Designing an antibody Fv against a molybdopterin synthase sulfur carrier subunit

The target is the molybdopterin synthase sulfur carrier subunit from Micrococcales.

Target sequence: MATVTVRYFAAARAAAGGLDQETVEADTPESAFAALVATHGPELARVVGISSYLLDGVSLSREALGERVVGAVRIDVLPPFAGG

Starting Fv, numbered sequentially along each chain: VH: DVQLQESGPSLVKPSQTLSLTCSVTGDSITNDFWSWIRKFPGNRLEYMGYVSQNGNPYYNPSLKSRISITRDTSKNQYYLDLNSVTTEDTATYYCANFLADYWGQGTLVTVSA VL: DIVLTQSPATLSVTPGNSVSLSCRASQSVIFFLHWYQQKSHESPRLLIKFASMLQSGIPSRFSGSGSGTDFTLSINSVETEDFGMYFCQQILGLSYTFGGGTKLEIK

Predicted structure:
């Protein structure tokens, strides 16, 4: 279990009810996104699906979303061109 | 515990509007996204659309010219209206929340002359 | 539209044996895929959400795996209560498409 702080930008922020960020306990970036989609609904799933991501400021590929995280981490959700 | 129950006619004539109600108990409909899903003869499922926590609808593009999903928060109910039905709309209609951990029991609607 | 192709259409199994059911997407859905069970005269029941997350109350003999376009539902040691239809659903694309289903039946 990690403490995952997700920061939302542009269209991701709108899809997350206008929140700038929120924190969830999760084992992977994937399970963190799953929990947040459960809370905020299907538009967040779509926006996450078209976004790029940073994990603690470093590019996080789609292939790495299933890899475990530990401690306290931050994930940035960056939709294309600020709201693509 | 959350429970969903579909109600409405079991028989509708072609060209008419199919209208169904989902009654939700155990939670407020303002707390989730509420879907309509149908199952055709032959076990094919189709997602029809939802109404959001704020009352905003979303429709499957294949249905968007014919479908309306609305709600009444004072009755804790949400509704399906499907216009201009044909025999191809014969199906079992389910209400469910978006993540589908709660389902109604389904109601068979037959479209026949 | 994202098309989900489930295989096999029918799977006959003796209780106690293990099975795997396939769902293939026409384009990547990342991990936005759910698995459902539907028994005769019942509503669908969510088994696995987001490709691999076991829904509360579902027996641990069910598991999901895969990402992108290829997904698998596994049932270890099938029990008689497991027979019925199994559907996958994607929740990334706009139409939230279901697969055509796999019927799990007693051999």
């Amino acid at each position: 279990m990690a403490t995952v702080t997700v920061r939302y930008f542009a269209a991701a922020r709108a899809a997350a009810g206008g929140l700038d960020q929120e924190t969830v306990e999760a084992d992977t970036p994937e399970s963190a996104f799953a929990a947040l989609v459960a809370t905020h609904g299907p538009e967040l799933a779509r926006v996450v699906g078209i976004s790029s991501y940073l994990l603690d400021g470093v590019s996080l590929s789609r292939e790495a979303l299933g890899e475990r995280v530990v401690g306290a981490v931050r994930i940035d959700v960056l939709p294309p061109f600020a709201g693509g | 515990d959350v429970q969903l129950q579909e109600s409405g006619p079991s028989l509708v004539k072609p060209s008419q509007t199919l209208s169904l109600t989902c009654s939700v108990t155990g939670d407020s409909i303002t707390n989730d996204f509420w879907s309509w899903i149908r199952k055709f003869p032959g076990n094919r499922l189709e997602y029809m659309g939802y109404v959001s926590q704020n009352g905003n609808p979303y429709y499957n593009p294949s249905l968007k010219s014919r479908i309306s999903i609305t709600r009444d928060t004072s009755k804790n109910q949400y509704y399906l209206d499907l216009n201009s039905v044909t025999t191809e709309d014969t199906a079992t209609y389910y209400c469910a929340n978006f993540l589908a951990d709660y389902w109604g029991q389904g109601t068979l609607v037959t479209v026949s002359a | 539209d994202i098309v989900l192709t489930q295989s096999p259409a029918t799977l006959s199994v003796t209780p106690g044996n293990s099975v795997s059911l396939s769902c293939r997407a026409s384009q990547s859905v990342i991990f936005f895929l759910h698995w459902y069970q539907q028994k005769s005269h019942e509503s669908p029941r969510l088994l696995i959400k987001f490709a691999s997350m076991l829904q509360s109350g579902i027996p641990s003999r069910f598991s999901g795996s895969g990402s992108g376009t290829d997904f698998t539902l596994s049932i270890n040691s099938v029990e008689t209560e497991d027979f019925g239809m199994y559907f996958c659903q994607q929740i990334l694309g706009l139409s939230y498409t279901f697969g055509g289903g796999t019927k799990l039946e007693i051999k």

All structures here are generated by a model, and every effect on binding is predicted from them rather than measured.

The first variant changes light phenylalanine 50 to glutamine. In the starting design, our initial reference, this CDR-L2 ring rests on target Ala34 and Val37. As for this mutation, the binder ends up binding far worse in the prediction. The model cannot place the variant reliably, but a polar amide is probably a poor partner for two small hydrophobic side chains.

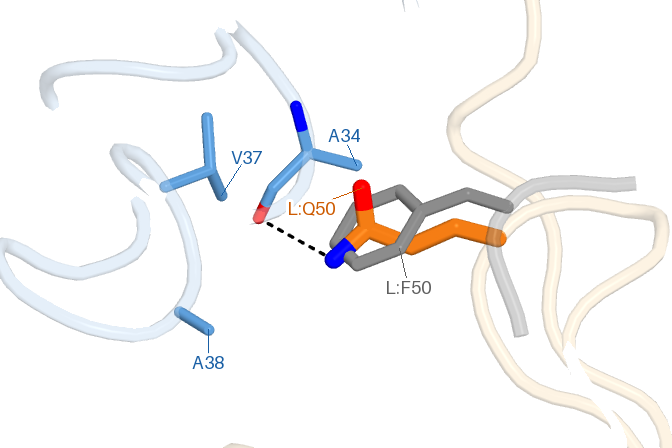
Light phenylalanine 50 (gray) to glutamine (orange), with target Ala34, Val37 and Ala38 in blue. These views use one predicted model apiece and draw its polar contacts as dashes; the discussion ignores those that don't recur across predictions.

Next comes light leucine 94 to methionine, in CDR-L3, where the leucine only grazes target Arg46. In this model, the mutation appears to leave the binder no better or worse at binding. Methionine grazes the same residue, so one marginal contact seems to replace another, and we keep leucine.

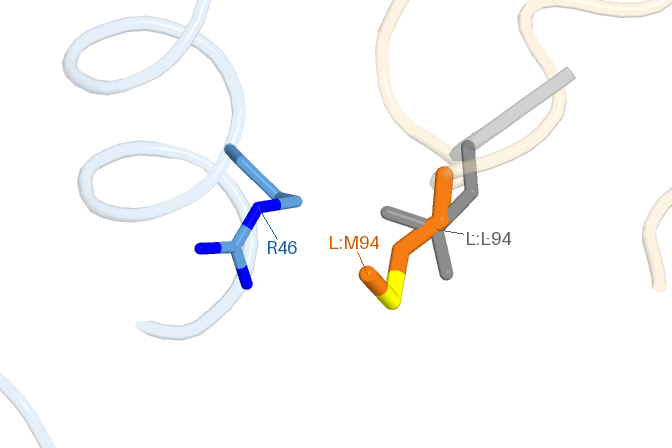
Light leucine 94 to methionine, beside target Arg46.

Heavy phenylalanine 33 to asparagine replaces a CDR-H1 ring that covers target His40, Gly41 and Pro42. Predicted binding after this mutation is much weaker. No dependable pose emerges, though a small polar group plausibly cannot supply the nonpolar surface that the proline favors.

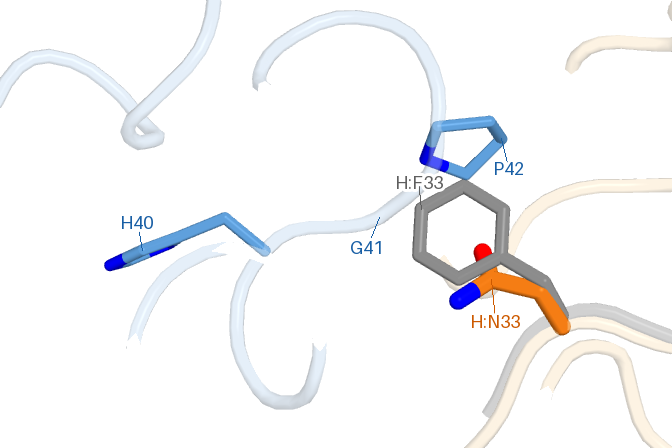
Heavy phenylalanine 33 to asparagine, laid onto the reference pose, with target His40, Gly41 and Pro42.

Light isoleucine 30 to arginine alters a CDR-L1 residue that lies against target Gly49. The model's call is worse binding. Arginine keeps that contact, reaches target Tyr53 and Arg62, and forms hydrogen bonds to Tyr53 and the Gly49 backbone. It also brings its positive charge close to that of Arg62, and repulsion or bulk may outweigh the new bonds.

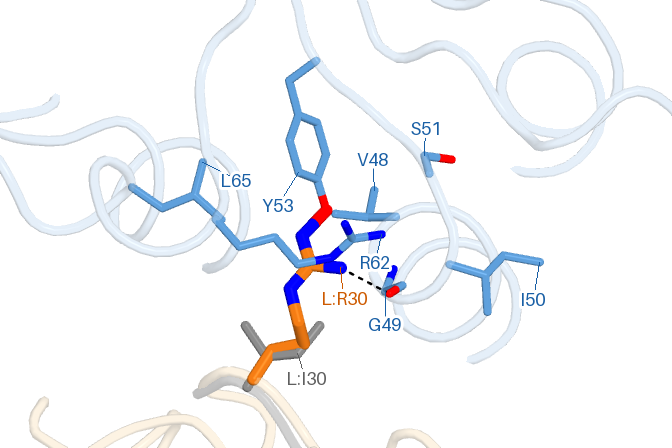
Light isoleucine 30 to arginine, near target Gly49, Tyr53 and Arg62.

Light phenylalanine 50 to methionine returns us to the ring over target Ala34 and Val37. With this mutation, the binder is expected to bind the target far less readily. Methionine still touches both residues, so the contacts alone do not explain the loss. Together with the glutamine result, this suggests that the site needs a broad, rigid ring as well as hydrophobicity.

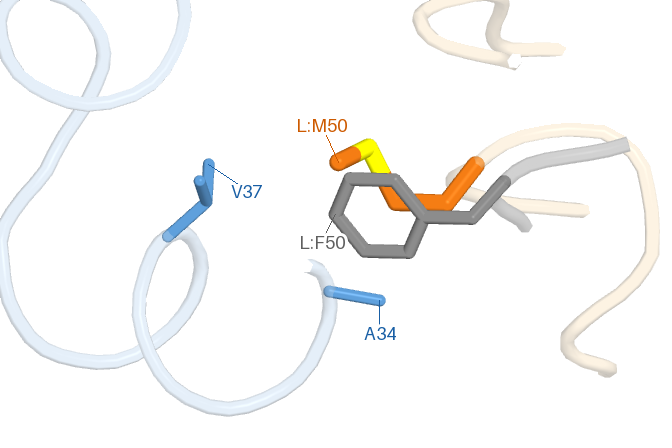
Light phenylalanine 50 to methionine, with target Ala34 and Val37.

In CDR-H3, heavy leucine 99 to proline changes the residue that sits on target Ala38. The way I read the prediction, this is a large loss for binding. The bound arrangement becomes uncertain. Proline has less reach than leucine and restricts the backbone, so it may both give up the contact and distort the loop.

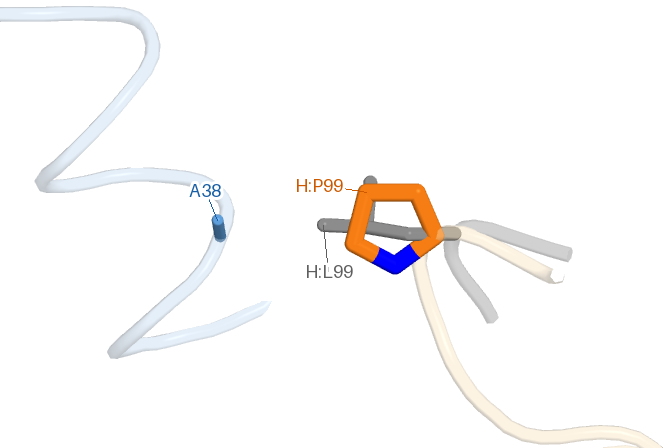
Heavy leucine 99 to proline, beside target Ala38.

Heavy phenylalanine 33 to threonine again replaces the ring spanning target His40, Gly41 and Pro42. Here the modelled binder ends up binding about as well as before, and the reference stands. Threonine holds only the Pro42 contact. Unlike asparagine, it has a methyl group, which suggests that a little nonpolar surface against the proline can suffice.

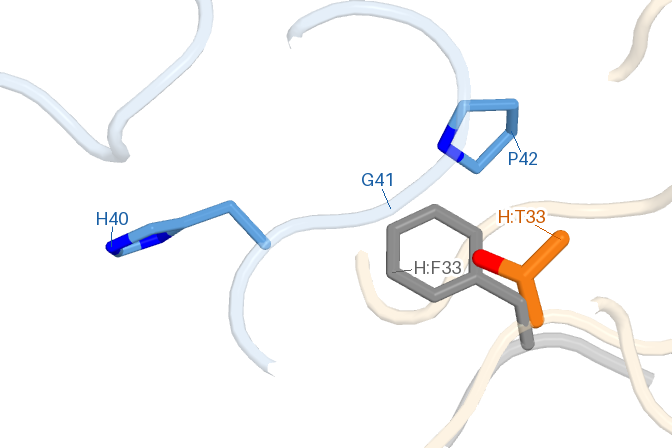
Heavy phenylalanine 33 to threonine, with target His40, Gly41 and Pro42.

Light leucine 92 to histidine changes a CDR-L3 side chain that leans on target Arg46. In this model, the mutation appears to leave the binder much worse at binding. There is no trustworthy pose to inspect. A stiff, polar ring may fit less well than leucine along the hydrocarbon part of the arginine.

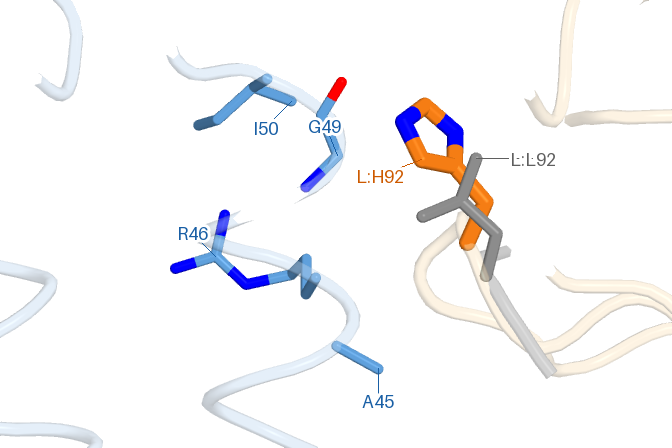
Light leucine 92 to histidine, near target Ala45, Arg46 and Gly49.

Heavy phenylalanine 98 to threonine replaces a CDR-H3 ring that meets target Pro42. Computed binding after the mutation is far weaker, and the model settles on no clear placement. Aromatic rings stack well on proline, and threonine, although tolerated at heavy 33, is probably too small or too polar for this position.

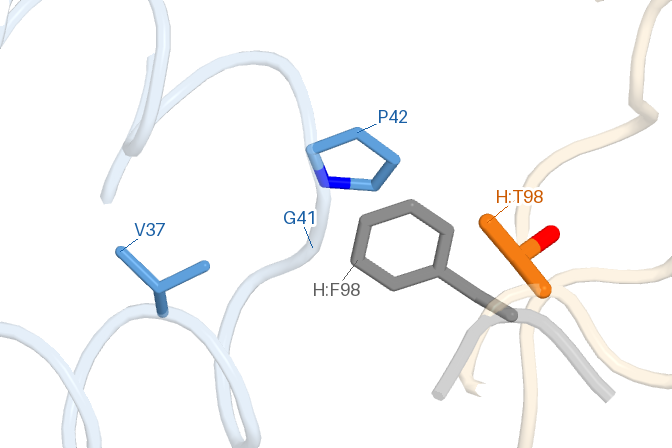
Heavy phenylalanine 98 to threonine, with target Val37, Gly41 and Pro42.

Light tyrosine 96 to methionine replaces a CDR-L3 ring that scarcely reaches target Pro42. The predicted verdict is better binding. Methionine now sits properly against the proline, while heavy Phe98 gains contact with target Val37 and heavy Tyr58 with target Arg46. The flexible side chain may let the two surfaces settle closer together. This variant becomes the reference.

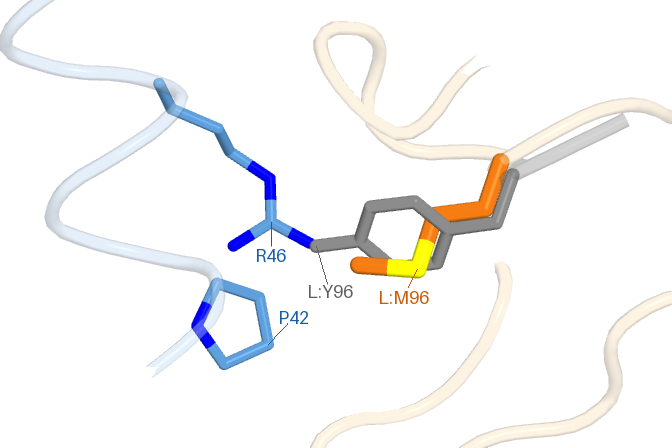
Light tyrosine 96 to methionine, with target Pro42 and Arg46.

Next is light leucine 94 to phenylalanine. In the new reference, the leucine lies fully against target Arg46. With this mutation, the binder is predicted to bind much as before. Phenylalanine makes the same contact, so its extra surface apparently adds little, and leucine stays.

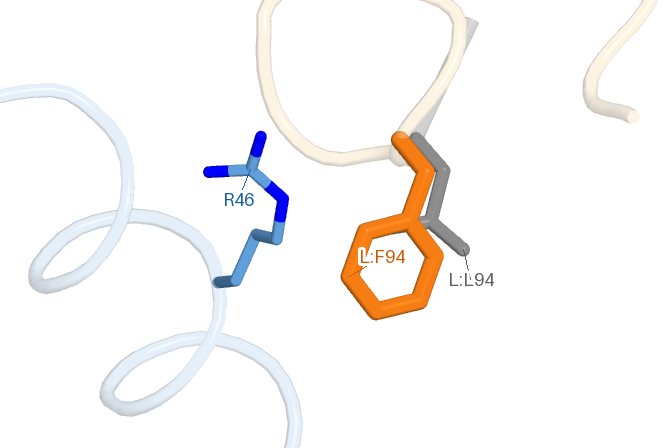
Light leucine 94 to phenylalanine, beside target Arg46.

Now consider light phenylalanine 31 to tryptophan together with light leucine 92 to glycine. The CDR-L1 phenylalanine nestles among target Glu30, Phe33 and Leu65, while the leucine now only brushes target Ala45, Arg46 and Gly49. As I see it, the pair is a severe loss for predicted binding. The variant has no convincing pose. Tryptophan may be too large, or glycine may loosen its loop, but we cannot separate the two.

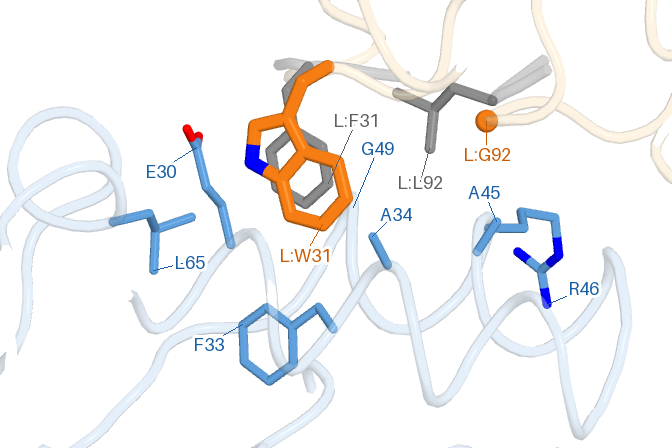
Light phenylalanine 31 to tryptophan and light leucine 92 to glycine, with target Glu30, Phe33, Arg46 and Leu65 among the residues drawn.

Heavy alanine 100 to glycine changes a CDR-H3 residue with no consistent target contact. As for this mutation, the binder ends up binding better in the model, and the variant becomes the reference. Glycine makes no lasting contact either, and heavy Tyr58 loses its contact with target Arg46. The contacts do not explain the gain, although added freedom in the loop is one possibility.

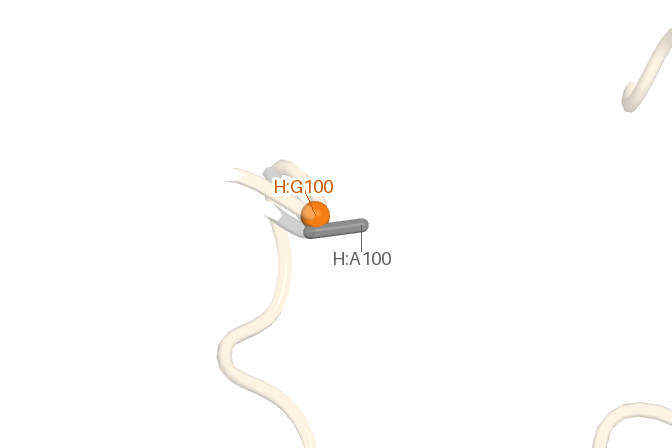
Heavy alanine 100 to glycine, with no target residue near enough to draw.

Heavy phenylalanine 33 to tyrosine is paired with light leucine 94 to asparagine. The ring covers target His40, Gly41 and Pro42, and the leucine rests on target Arg46. In this model, the pair appears to leave the binder worse at binding. Tyrosine keeps the ring's contacts and adds a hydrogen bond to the His40 backbone, while asparagine trades packing on Arg46 for a hydrogen bond. These bonds may not repay the cost of stripping water from polar groups, though neither mutation can be singled out.

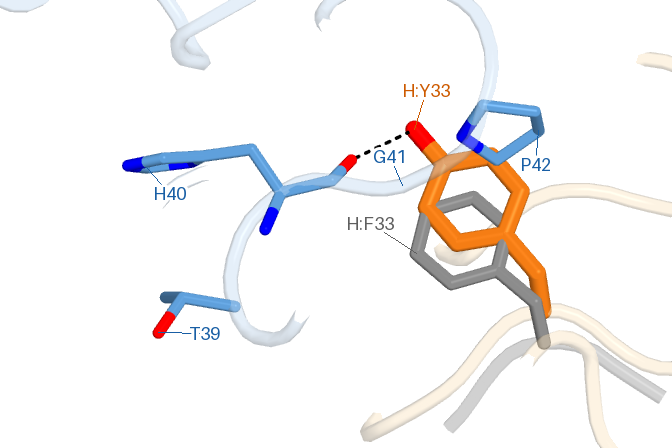
Heavy phenylalanine 33 to tyrosine, with target Thr39, His40, Gly41 and Pro42.

Light isoleucine 30 to tyrosine revisits the contact with target Gly49. Predicted binding after this mutation is much weaker. Tyrosine touches target Gly49 and Arg62 and hydrogen bonds to the Gly49 backbone, but neighboring light Phe31 loses target Leu65. Since both arginine and neutral tyrosine fare poorly, a long side chain reaching toward Arg62 seems a likelier common cause than charge.

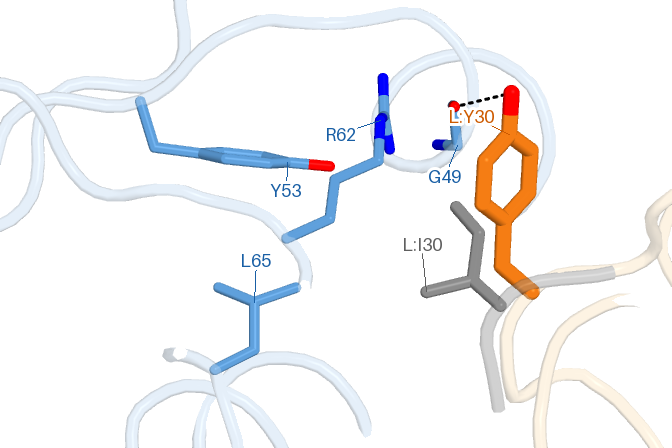
Light isoleucine 30 to tyrosine, near target Gly49, Tyr53, Arg62 and Leu65.

Heavy glutamine 53 to lysine is paired with light methionine 53 to glutamine. The original CDR-H2 glutamine skims target Thr39, and the CDR-L2 methionine sits on target Ala34. The model's call is better binding, and both mutations enter the reference. Heavy Lys53 hydrogen bonds to the Thr39 backbone, light Gln53 only grazes target Ser31 and Ala34, and light Phe31 picks up Ala34. The new bond, the repacking or both could account for the gain.

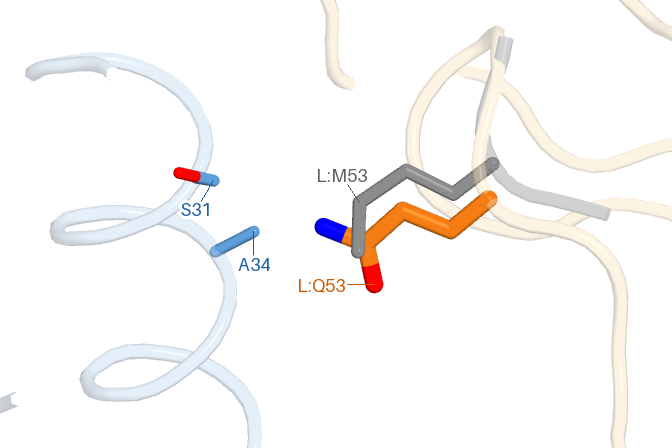
Light methionine 53 to glutamine, with target Ser31 and Ala34.

Heavy phenylalanine 98 to leucine comes with light leucine 92 to valine. The ring now spans target Val37, Gly41 and Pro42, and light Leu92 brushes target Ala45, Arg46 and Gly49. With these mutations, the binder is expected to bind far less readily. Heavy Leu98 retains only Pro42, and light Val92 rests on Arg46. New contacts from light Ile30 to target Val48 and from light Ile91 to target Ala45 do not compensate. Loss of the ring would fit the threonine result at heavy 98, but valine may contribute.

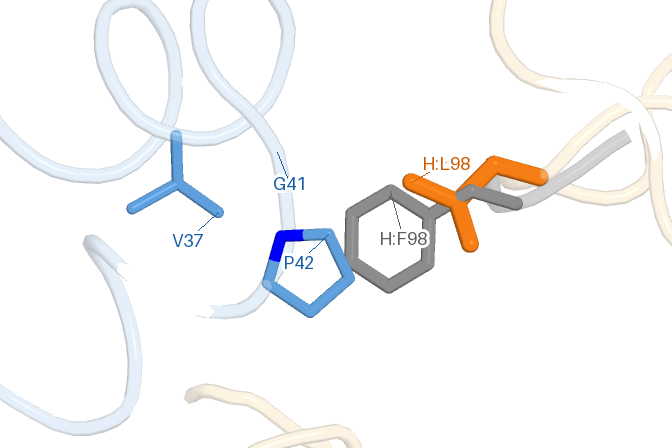
Heavy phenylalanine 98 to leucine, with target Val37, Gly41 and Pro42.

Light methionine 96 to tyrosine restores the starting residue where methionine lies against target Pro42. The way I see it, this is a loss for predicted binding, so methionine stays. Tyrosine again scarcely reaches the proline, and heavy Phe98 loses target Val37 and Gly41. This supports the idea that methionine helps the heavy chain ring to seat.

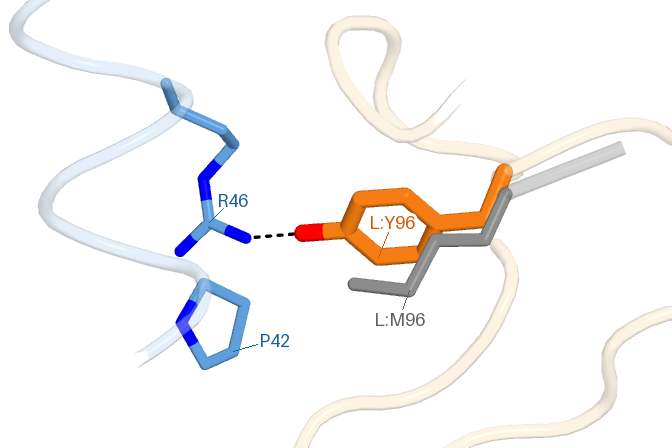
Light methionine 96 to tyrosine, with target Pro42 and Arg46.

The best design carries light tyrosine 96 to methionine, heavy alanine 100 to glycine, heavy glutamine 53 to lysine and light methionine 53 to glutamine. It is predicted to bind far better than the start, with a confidently modelled interface.

Final Fv: VH: DVQLQESGPSLVKPSQTLSLTCSVTGDSITNDFWSWIRKFPGNRLEYMGYVSKNGNPYYNPSLKSRISITRDTSKNQYYLDLNSVTTEDTATYYCANFLGDYWGQGTLVTVSA VL: DIVLTQSPATLSVTPGNSVSLSCRASQSVIFFLHWYQQKSHESPRLLIKFASQLQSGIPSRFSGSGSGTDFTLSINSVETEDFGMYFCQQILGLSMTFGGGTKLEIK

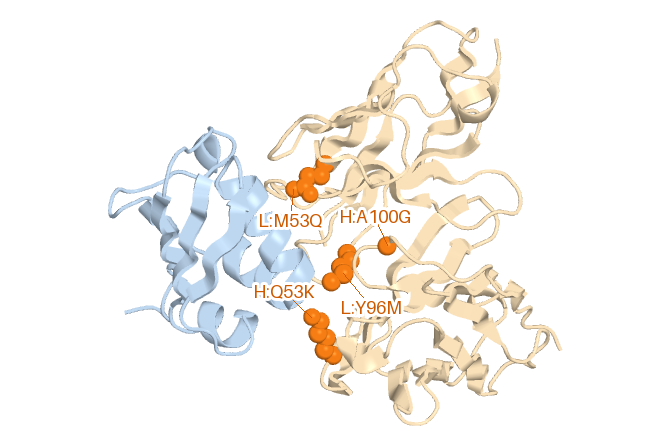
The whole final complex, with the target pale blue, the binder pale orange and the side chains that differ from the start as orange spheres.

For this target, the predictions favor mostly nonpolar packing across a largely helical surface. They favor phenylalanine at light 50, over target Ala34 and Val37, and at heavy 98, over target Val37, Gly41 and Pro42. That proline is also met by heavy Tyr50, a flexible methionine at light 96, and heavy 33, where phenylalanine or threonine serves. Heavy Leu99 covers target Ala38. Light Phe31 and Phe32 extend the aromatic surface, though neither is tested alone.

Around this core, the predictions favor a compact isoleucine at light 30, leucine at light 92, glycine at heavy 100, and heavy Lys53 together with light Gln53. Light 94 accepts leucine, methionine or phenylalanine. They argue against replacing the rings at light 50 and heavy 98, and against asparagine at heavy 33, proline at heavy 99, histidine at light 92 and long side chains at light 30. An added hydrogen bond does not by itself promise better predicted binding.